# Designing a minibinder for RsmD

The target is the bacterial 16S rRNA (guanine(966)-N(2))-methyltransferase RsmD.

Target sequence: MRVIAGRLGGRGLKAPKGRTTRPTTDRVREALFSMLGNMDGLRVLDLYAGSGALGIEALSRGAEHATFVESQRGAAAVLRENLEDLGLTTSATLAIVPVARARGALAQDAPFDLVLCDPPWPDLDRALADVWRLLGRELLRAGALVVLEHPARTALEIPRELPFTIDKTRKWGDTAVTLLLFSENPEELPN

Starting binder: MTDKEEKKKLFDEYLRLFAEKKKEGAPESKFPSPSDILNLLREGKQPKEGIEILKEGIKILKK

The predicted pose of the binder on its target:
């Protein structure tokens, strides 16, 4: 596994042992970040971070800061090693806490412009329920983008009371990525 | 009205029209998504350029 592009492009990433059903290939990451565009200055939240591949890719491509949430201690140790090996510790926060209980740990880094979320597929419904309970105007900048990686065969149900608009969905084999716009009006739009 | 206020109004209009197009089942290849618009705004160098991007997007959605 490797960083695809940006200032760290080509650098190796260690993966946590024992992770299953992870079609997250270099190809899928490359296509995703090409679609996302410019990372410069963005504050990023990586939920269910694992090795940190998604958040690290954002940092490599110019993101200002990435906060990683990972509750499994073995995976968090791998993530910490990756951040240290790549010289990213001053641009990163690692929160070793379940997503369900992450709000307090994330407050100091909020608001976020981009959420990267690759939840465990065998437990997708529960994992997403925790995401919905976590995300809102306390953590997200108006206009923030939420990226959900999920099985291509799964239709996502977005709670109607939450201010998300489905922006687009793209598929690569058995993997889909759905982009959600946090649709409260942005108080400050880019030029 | 400032450029910032005008961009906000236009972006709100864009979001409303985009939601209507999605309900109609229009092909995504025919109009930019809100994230595409935000990326173009980030690439713009002047506030006047951002207003033009939003006006163009609105025209596309109204076709």
């Amino acid at each position: 596994m490797r960083v695809i592009a940006g200032r760290l492009g080509g650098r190796g990433l260690k993966a946590p042992k024992g992770r299953t059903t992870r079609p997250t290939t270099d190809r899928v990451r490359e296509a995703l970040f090409s679609m996302l565009g410019n990372m410069d200055g963005l504050r990023v939240l990586d939920l269910y971070a694992g090795s940190g591949a998604l958040g690290i890719e954002a940092l490599s491509r110019g993101a200002e800061h990435a906060t990683f949430v990972e509750s499994q201690r073995g995976a968090a140790a791998v993530l910490r090693e990756n951040l240290e090996d790549l010289g990213l510790t001053t641009s990163a926060t690692l929160a070793i806490v379940p997503v369900a209980r992450a709000r307090g740990a994330l407050a100091q880094d909020a608001p976020f412009d981009l959420v990267l979320c690759d939840p465990p597929w065998p437990d997708l419904d529960r994992a997403l329920a925790d995401v919905w309970r976590l995300l809102g105007r306390e953590l997200l900048r108006a206009g923030a983008l939420v990226v959900l990686e999920h099985p291509a065969r799964t239709a996502l149900e977005i709670p109607r009371e939450l201010p998300f608009t489905i922006d687009k969905t793209r598929k690569w084999g058995d993997t889909a990525v759905t982009l959600l716009l946090f649709s409260e009006n942005p108080e400050e739009l880019p030029n | 009205m400032t450029d910032k206020e005008e961009k906000k109004k236009l972006f709100d209009e864009y979001l409303r029209l985009f939601a209507e197009k999605k309900k109609e089942g229009a092909p995504e290849s025919k109009f930019p998504s809100p994230s595409d618009i935000l990326n173009l705004l980030r690439e713009g160098k002047q506030p006047k350029e951002g207003i033009e991007i939003l006006k163009e997007g609105i025209k596309i959605l109204k076709k």

All structures and outcomes here are computed rather than measured, with each change judged by how a predicted interface ranks.

## The binder's first helix

What happens with D12→N, in the binder's first helix? The variant ranks about the same, and the starting design remains the current lead. D12 only grazes target N185, and the asparagine grazes target N185 and P186. So far out on the rim, the charge seems to matter little.

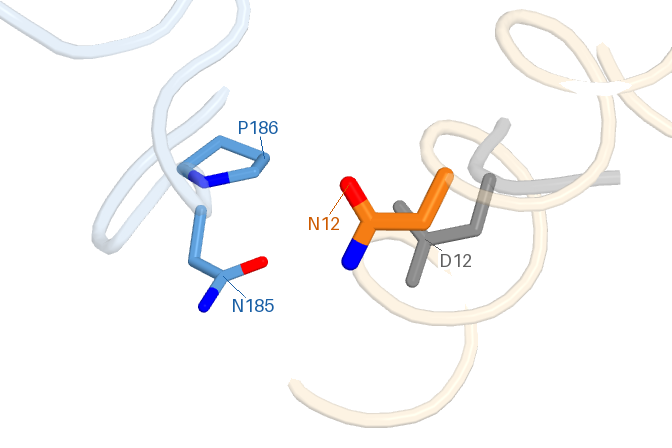
D12→N beside target N185 and P186, with the old side chain gray, the new one orange and target residues blue. Here and below, any dashes link polar atoms that lie close in one sampled model; a bond that most other predictions lack is treated as absent in the text.

What about L15→I + F18→M, further along the helix? This pair ranks worse and is dropped. In the current lead, L15 brushes target L181 and S183, while F18 rests on target T165. The variant cannot be placed with confidence, so its contacts are unknown. Losing the aromatic ring or adding a branch near the helix backbone could each be responsible.

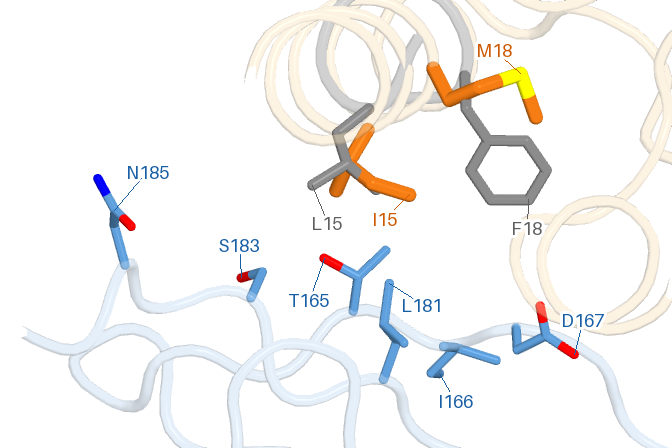
L15→I + F18→M, with target residues including T165, L181 and S183.

## The second helix and the loop beyond it

How does L38→V fare in the second helix? It ranks far better and becomes the current lead. The leucine only skims target G143, L181, L189 and P190, whereas the shorter valine settles against G143.

Elsewhere, binder K4 gains a salt bridge to target E188. Binder K7 moves its backbone-directed hydrogen bond from target P190 to L189 and packs there too, while binder S33 and L41 lose some packing. A smaller hydrophobic side chain plausibly lets the binder seat more snugly.

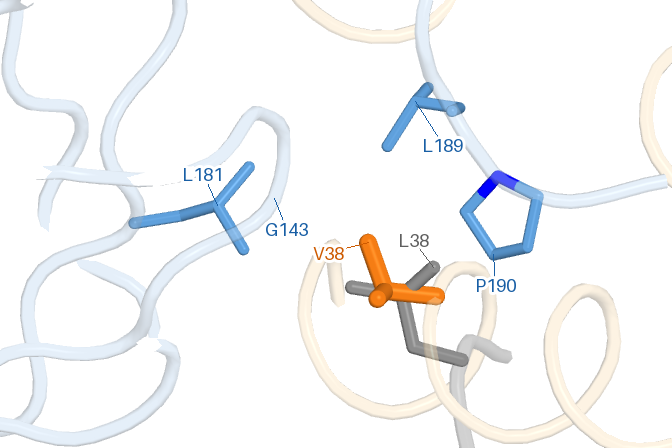
L38→V among target G143, L181, L189 and P190.

Does G44→V + Q46→S, in the following loop, make a difference? The design ranks better, and both changes are carried into the current lead. Position 44 keeps its backbone hydrogen bond to target N191, the chain's last residue, and now has a side chain to lay against it. Position 46 only grazes N191 either way.

Binder K7 also gains a hydrogen bond to the target E187 backbone, and binder L41 regains its packing on target P190. The valine offers the more visible explanation, but this round cannot divide the credit.

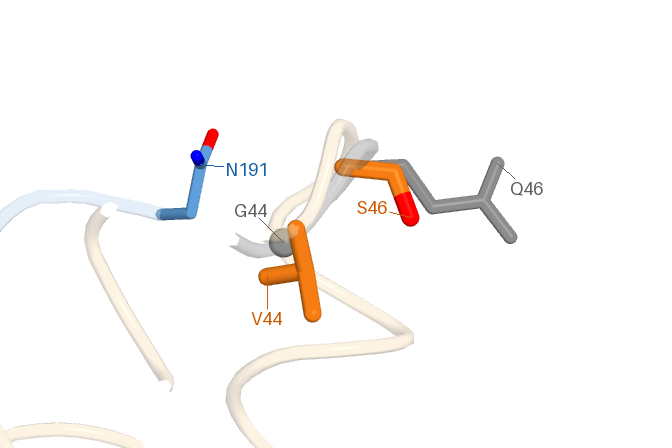
G44→V + Q46→S near target N191.

## Facing the target's tail and strands

What comes of K7→F + P34→S, one change in each of the first two helices? The result ranks far worse and is set aside. K7 both hydrogen-bonds to and packs against target E187 and L189. Phenylalanine, whose side chain cannot donate such bonds, finds no lasting contact.

P34 lies against target D167 and L181, while the serine meets target M35 and hydrogen-bonds to K168. The whole binder shifts, and its K4 loses the salt bridge to target E188. Either change might have unseated it.

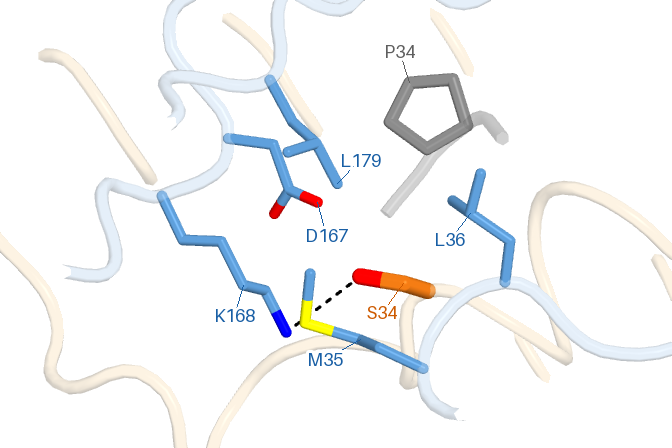
P34→S near target M35, D167 and K168, with the previous binder overlaid on the variant's pose.

And K8→R, which keeps a positive charge in the first helix? It ranks far worse, so the lysine stays. K8 lies along target P186 and E187, but arginine holds only P186. Next door, binder K7 lets go of target E187, stops packing on L189 and bonds to the P190 backbone. The bulkier guanidinium group may disturb how the tail lies along the helix.

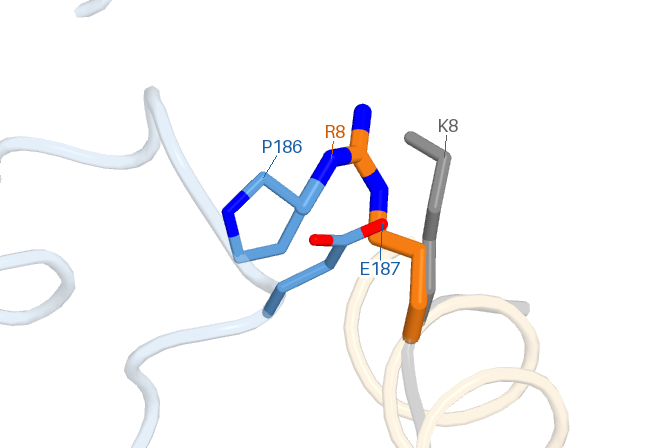
K8→R beside target P186 and E187.

Where does S46→E + I60→V, in the loop and third helix, leave the design? It ranks far worse and is not kept. Position 46 still only brushes target N191, and position 60 has no lasting target contact before or after.

Yet binder K4 loses target E188 and binder K7 loses E187, even as binder L41 and K45 gain contacts with N191. Repulsion between the glutamate and the acidic tail is conceivable, but the changed residues' own contacts do not explain the drop.

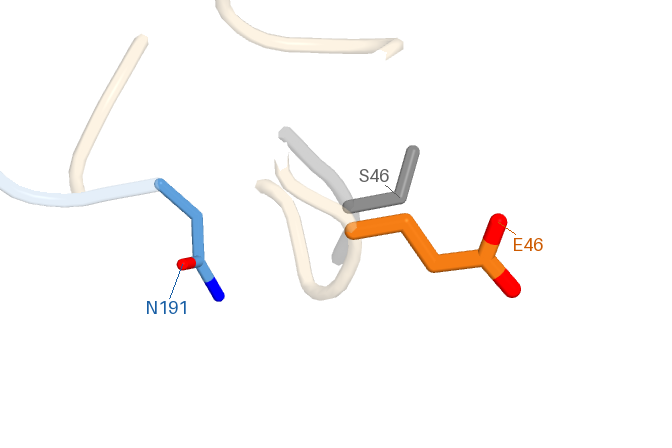
S46→E near target N191.

## Around the binder's loops and first helix

How does the design respond to P32→N, just before the second helix? Its ranking is essentially unchanged, and the current lead stands. Neither residue holds a contact with the target, and the proline's rigidity appears dispensable here.

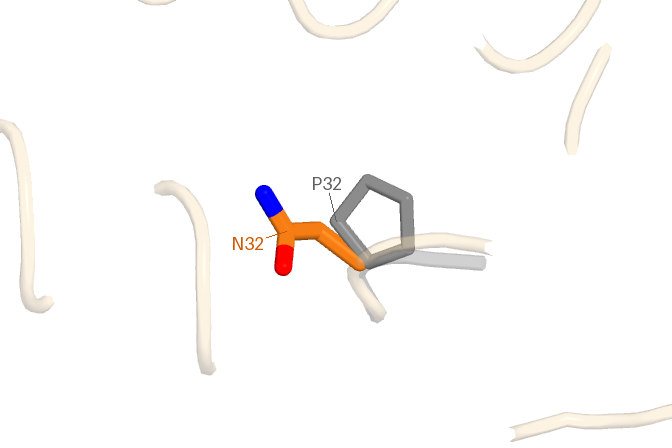
P32→N, with no target residue near enough to draw.

What does D12→N do when made on the current lead? Again the ranking holds level, and the change is not adopted. Both side chains merely skim target P186, which supports reading this position as peripheral.

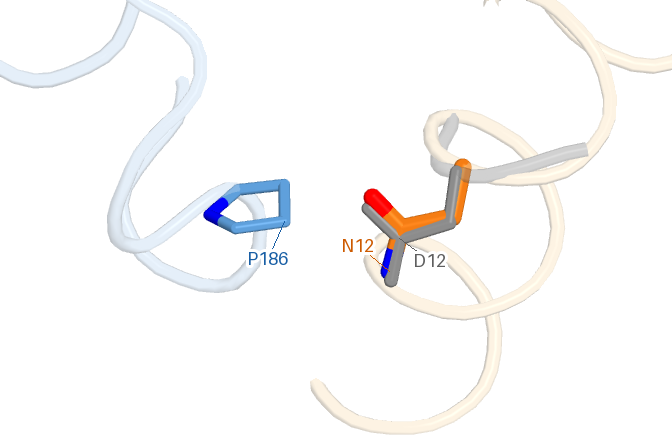
D12→N beside target P186.

What follows from R42→I + S46→Y, in the second helix and the next loop? The pair ranks far worse and is discarded. The long arginine reaches target L42 and P190, while isoleucine keeps only P190. The tyrosine, for all its size, just grazes target N191.

Binder V38 gains packing, but binder S35 leaves target L145 and binder K7 loses its bond to target E187. Reach at position 42 may matter, though the tyrosine could share the blame.

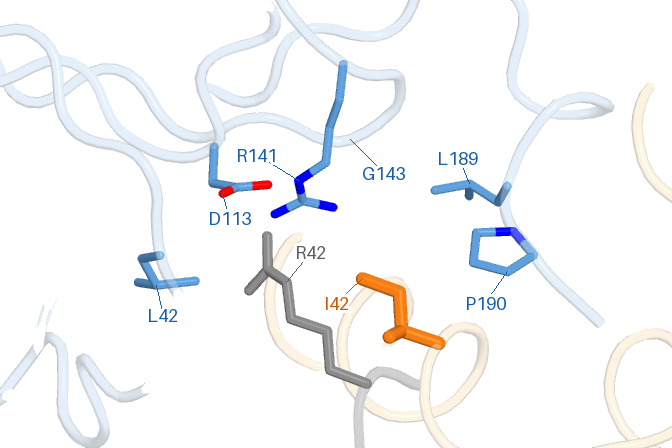
R42→I, with target residues including L42, D113 and P190.

What if the loop takes V44→H alone? It ranks worse, so valine is retained. The backbone hydrogen bond to target N191 survives, but the side-chain packing goes, as does binder K7's bond to target E187. Glycine also lacked both, which suggests that a compact nonpolar side chain here helps steady the tail.

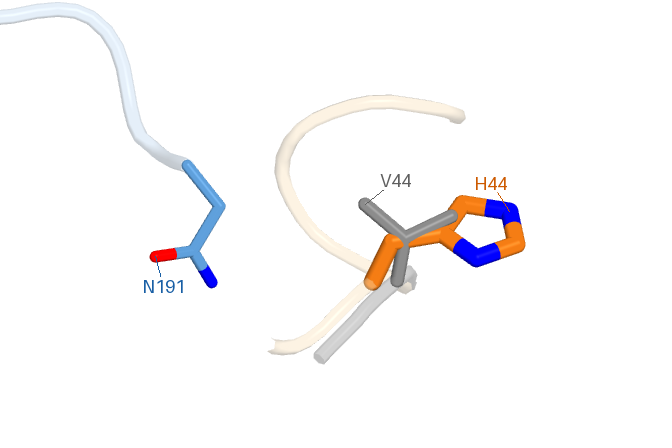
V44→H beside target N191.

How does K8→R + D36→E, with both charges preserved, compare? It ranks far worse, and neither change is kept. Position 36 maintains its salt bridge to target K168. This time the arginine packs on target P186 and E187 and even forms a salt bridge with E187.

However, binder K7 again loses E187, and binder K4 loses target E188. The new bridge apparently cannot make up for that. Since K8→R alone ranks far worse, little can be concluded about the glutamate.

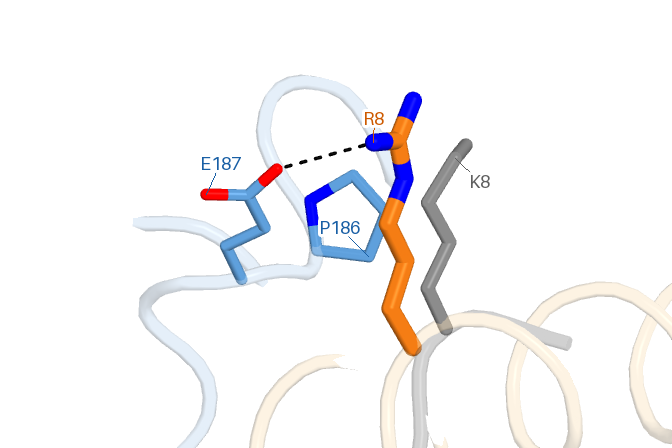
K8→R with target P186 and E187.

And the combination K8→R + I60→V? This too ranks far worse and is dropped. Arginine packs only on target P186, and position 60 remains without a steady partner. Binder K4 gives up its salt bridge, and binder K7 trades target E187 for P190. Every arginine variant at position 8 shows that trade, making it a likely source of the trouble.

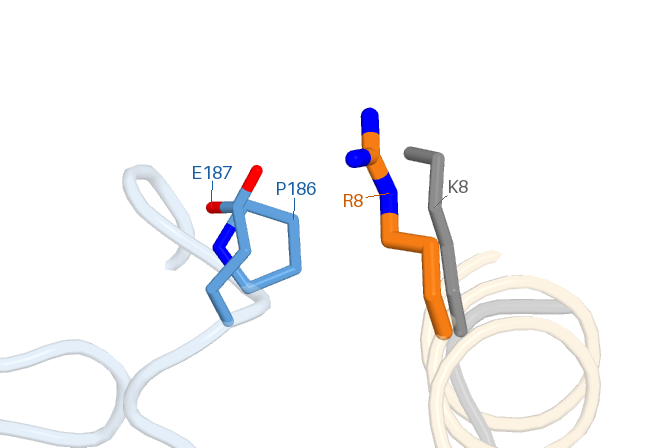
K8→R next to target P186 and E187.

## Along the strand edge and the tail

What is the effect of E28→S + S35→D, in the first loop and second helix? The variant ranks far worse and is left behind. In the current lead, E28 forms a salt bridge with target R170. S35 sits against target L145 and hydrogen-bonds to D167 through both backbone and side chain.

The model finds no reliable placement for the variant. An aspartate would probably be repelled by target D167, and serine cannot form the salt bridge, but these effects are not separated.

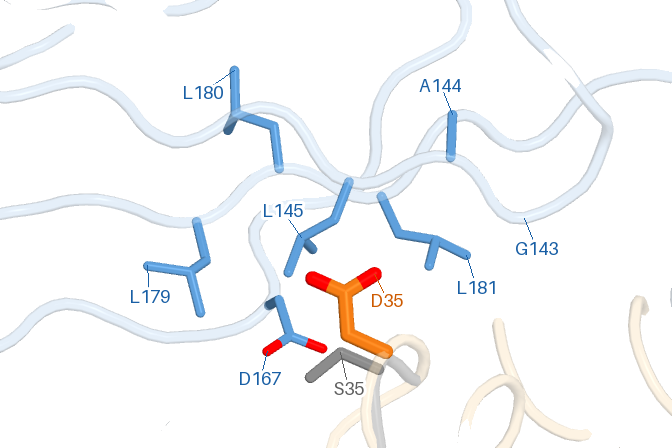
S35→D near target L145, D167 and L181, with the variant overlaid on the earlier design's pose.

How about K7→N + S46→V, in the first helix and the second loop? The design ranks far worse, leaving the current lead in place. Asparagine keeps none of the lysine's hold on target E187 and L189, and valine only skims target N191. Binder L41 and V44 also lose their backbone bonds to N191.

With phenylalanine likewise making no lasting contact, position 7 seems to need both length and a hydrogen-bond donor, although neither replacement is tested alone.

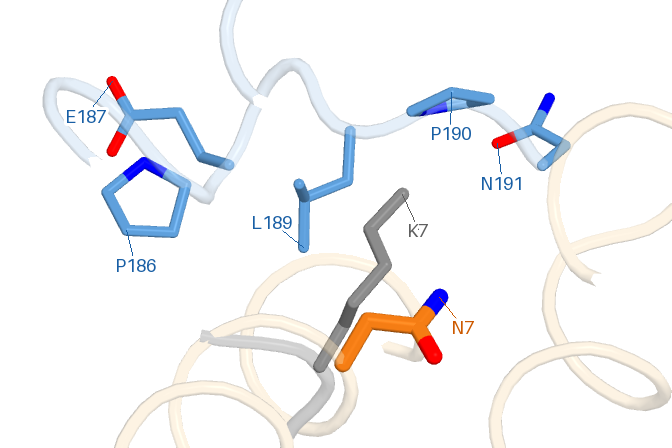
K7→N, with target residues including E187, L189 and P190.

What does L41→I + S46→N bring to the second helix and its following loop? It ranks worse and is not taken forward. Isoleucine keeps the packing on target L189 and the backbone bond to N191, but packs on N191 in place of P190. Position 46 gains its own backbone bond to N191.

Binder R42 leaves target P190 and forms a salt bridge with target D113, while binder K7 stops packing on target L189. The added polar contacts may be worth less than the lost packing.

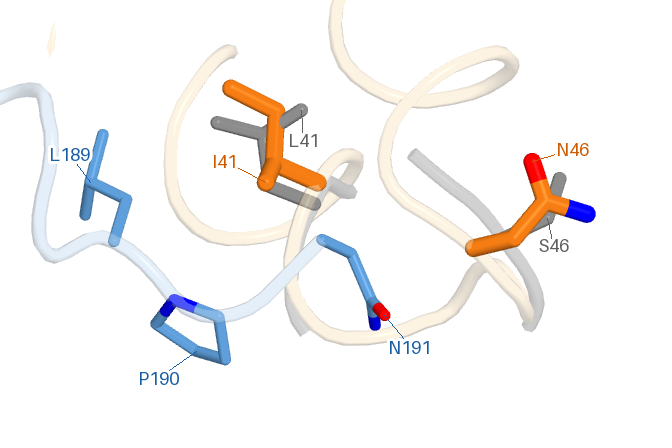
L41→I + S46→N along target L189, P190 and N191.

How does E28→M + N39→K, in the first loop and second helix, turn out? This pair ranks worse and is set aside. Methionine has no charge to pair with target R170 and makes no lasting contact. N39 hydrogen-bonds to the target L36 backbone, whereas the longer lysine only brushes target M35, L36 and G37. Binder L41 also swaps its backbone bond to target N191 for packing. Either changed position could account for the decline.

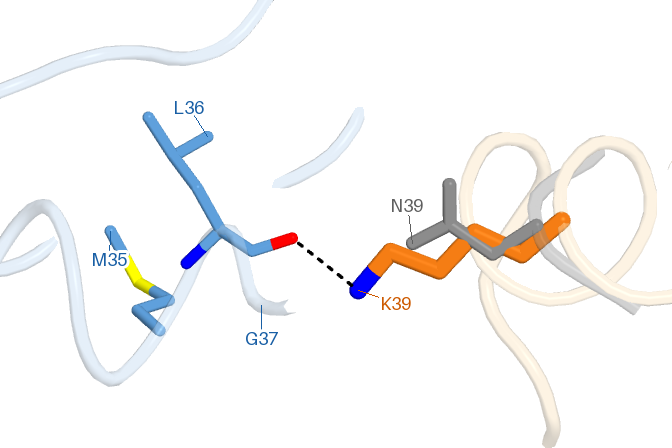
N39→K near target M35, L36 and G37.

## The whole interface

The best design carries L38→V + G44→V + Q46→S. It ranks far better than the start, and its interface is predicted with confidence.

Final binder: MTDKEEKKKLFDEYLRLFAEKKKEGAPESKFPSPSDIVNLLREVKSPKEGIEILKEGIKILKK

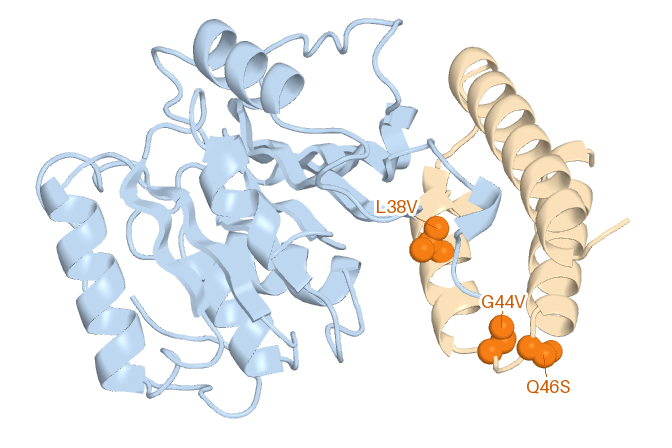
The final complex, with the target pale blue, the binder pale orange and the side chains that differ from the start as orange spheres.

The predictions favor a binder that cradles the target's tail, from P186 to N191. Binder K4 pairs with target E188, K7 reaches the backbone of target E187 and L189, and K8 lies along target P186 and E187. Binder F11, L41 and R42 supply packing around the tail, and a compact valine at 44 rests on its end.

Against the target's strands, the clearest preference is for a small hydrophobic residue, valine, at binder position 38. The modelled interface also uses binder F18 on target T165, P34 on target L181, and the small hydroxyl side chains of S33 and S35 at target D167. Acidic binder E28 and D36 meet target R170 and K168, and binder N39 bonds to the target L36 backbone. Support for these is less direct, since none is changed alone.

The predictions disfavor arginine at binder position 8 and histidine at 44. Paired changes also argue for caution about replacing K7, putting an acid at 35 or moving away from serine at 46. Binder positions 12 and 32 tolerate asparagine. Above all, the rankings favor keeping the lysines' hold on the tail over adding a new contact at its expense.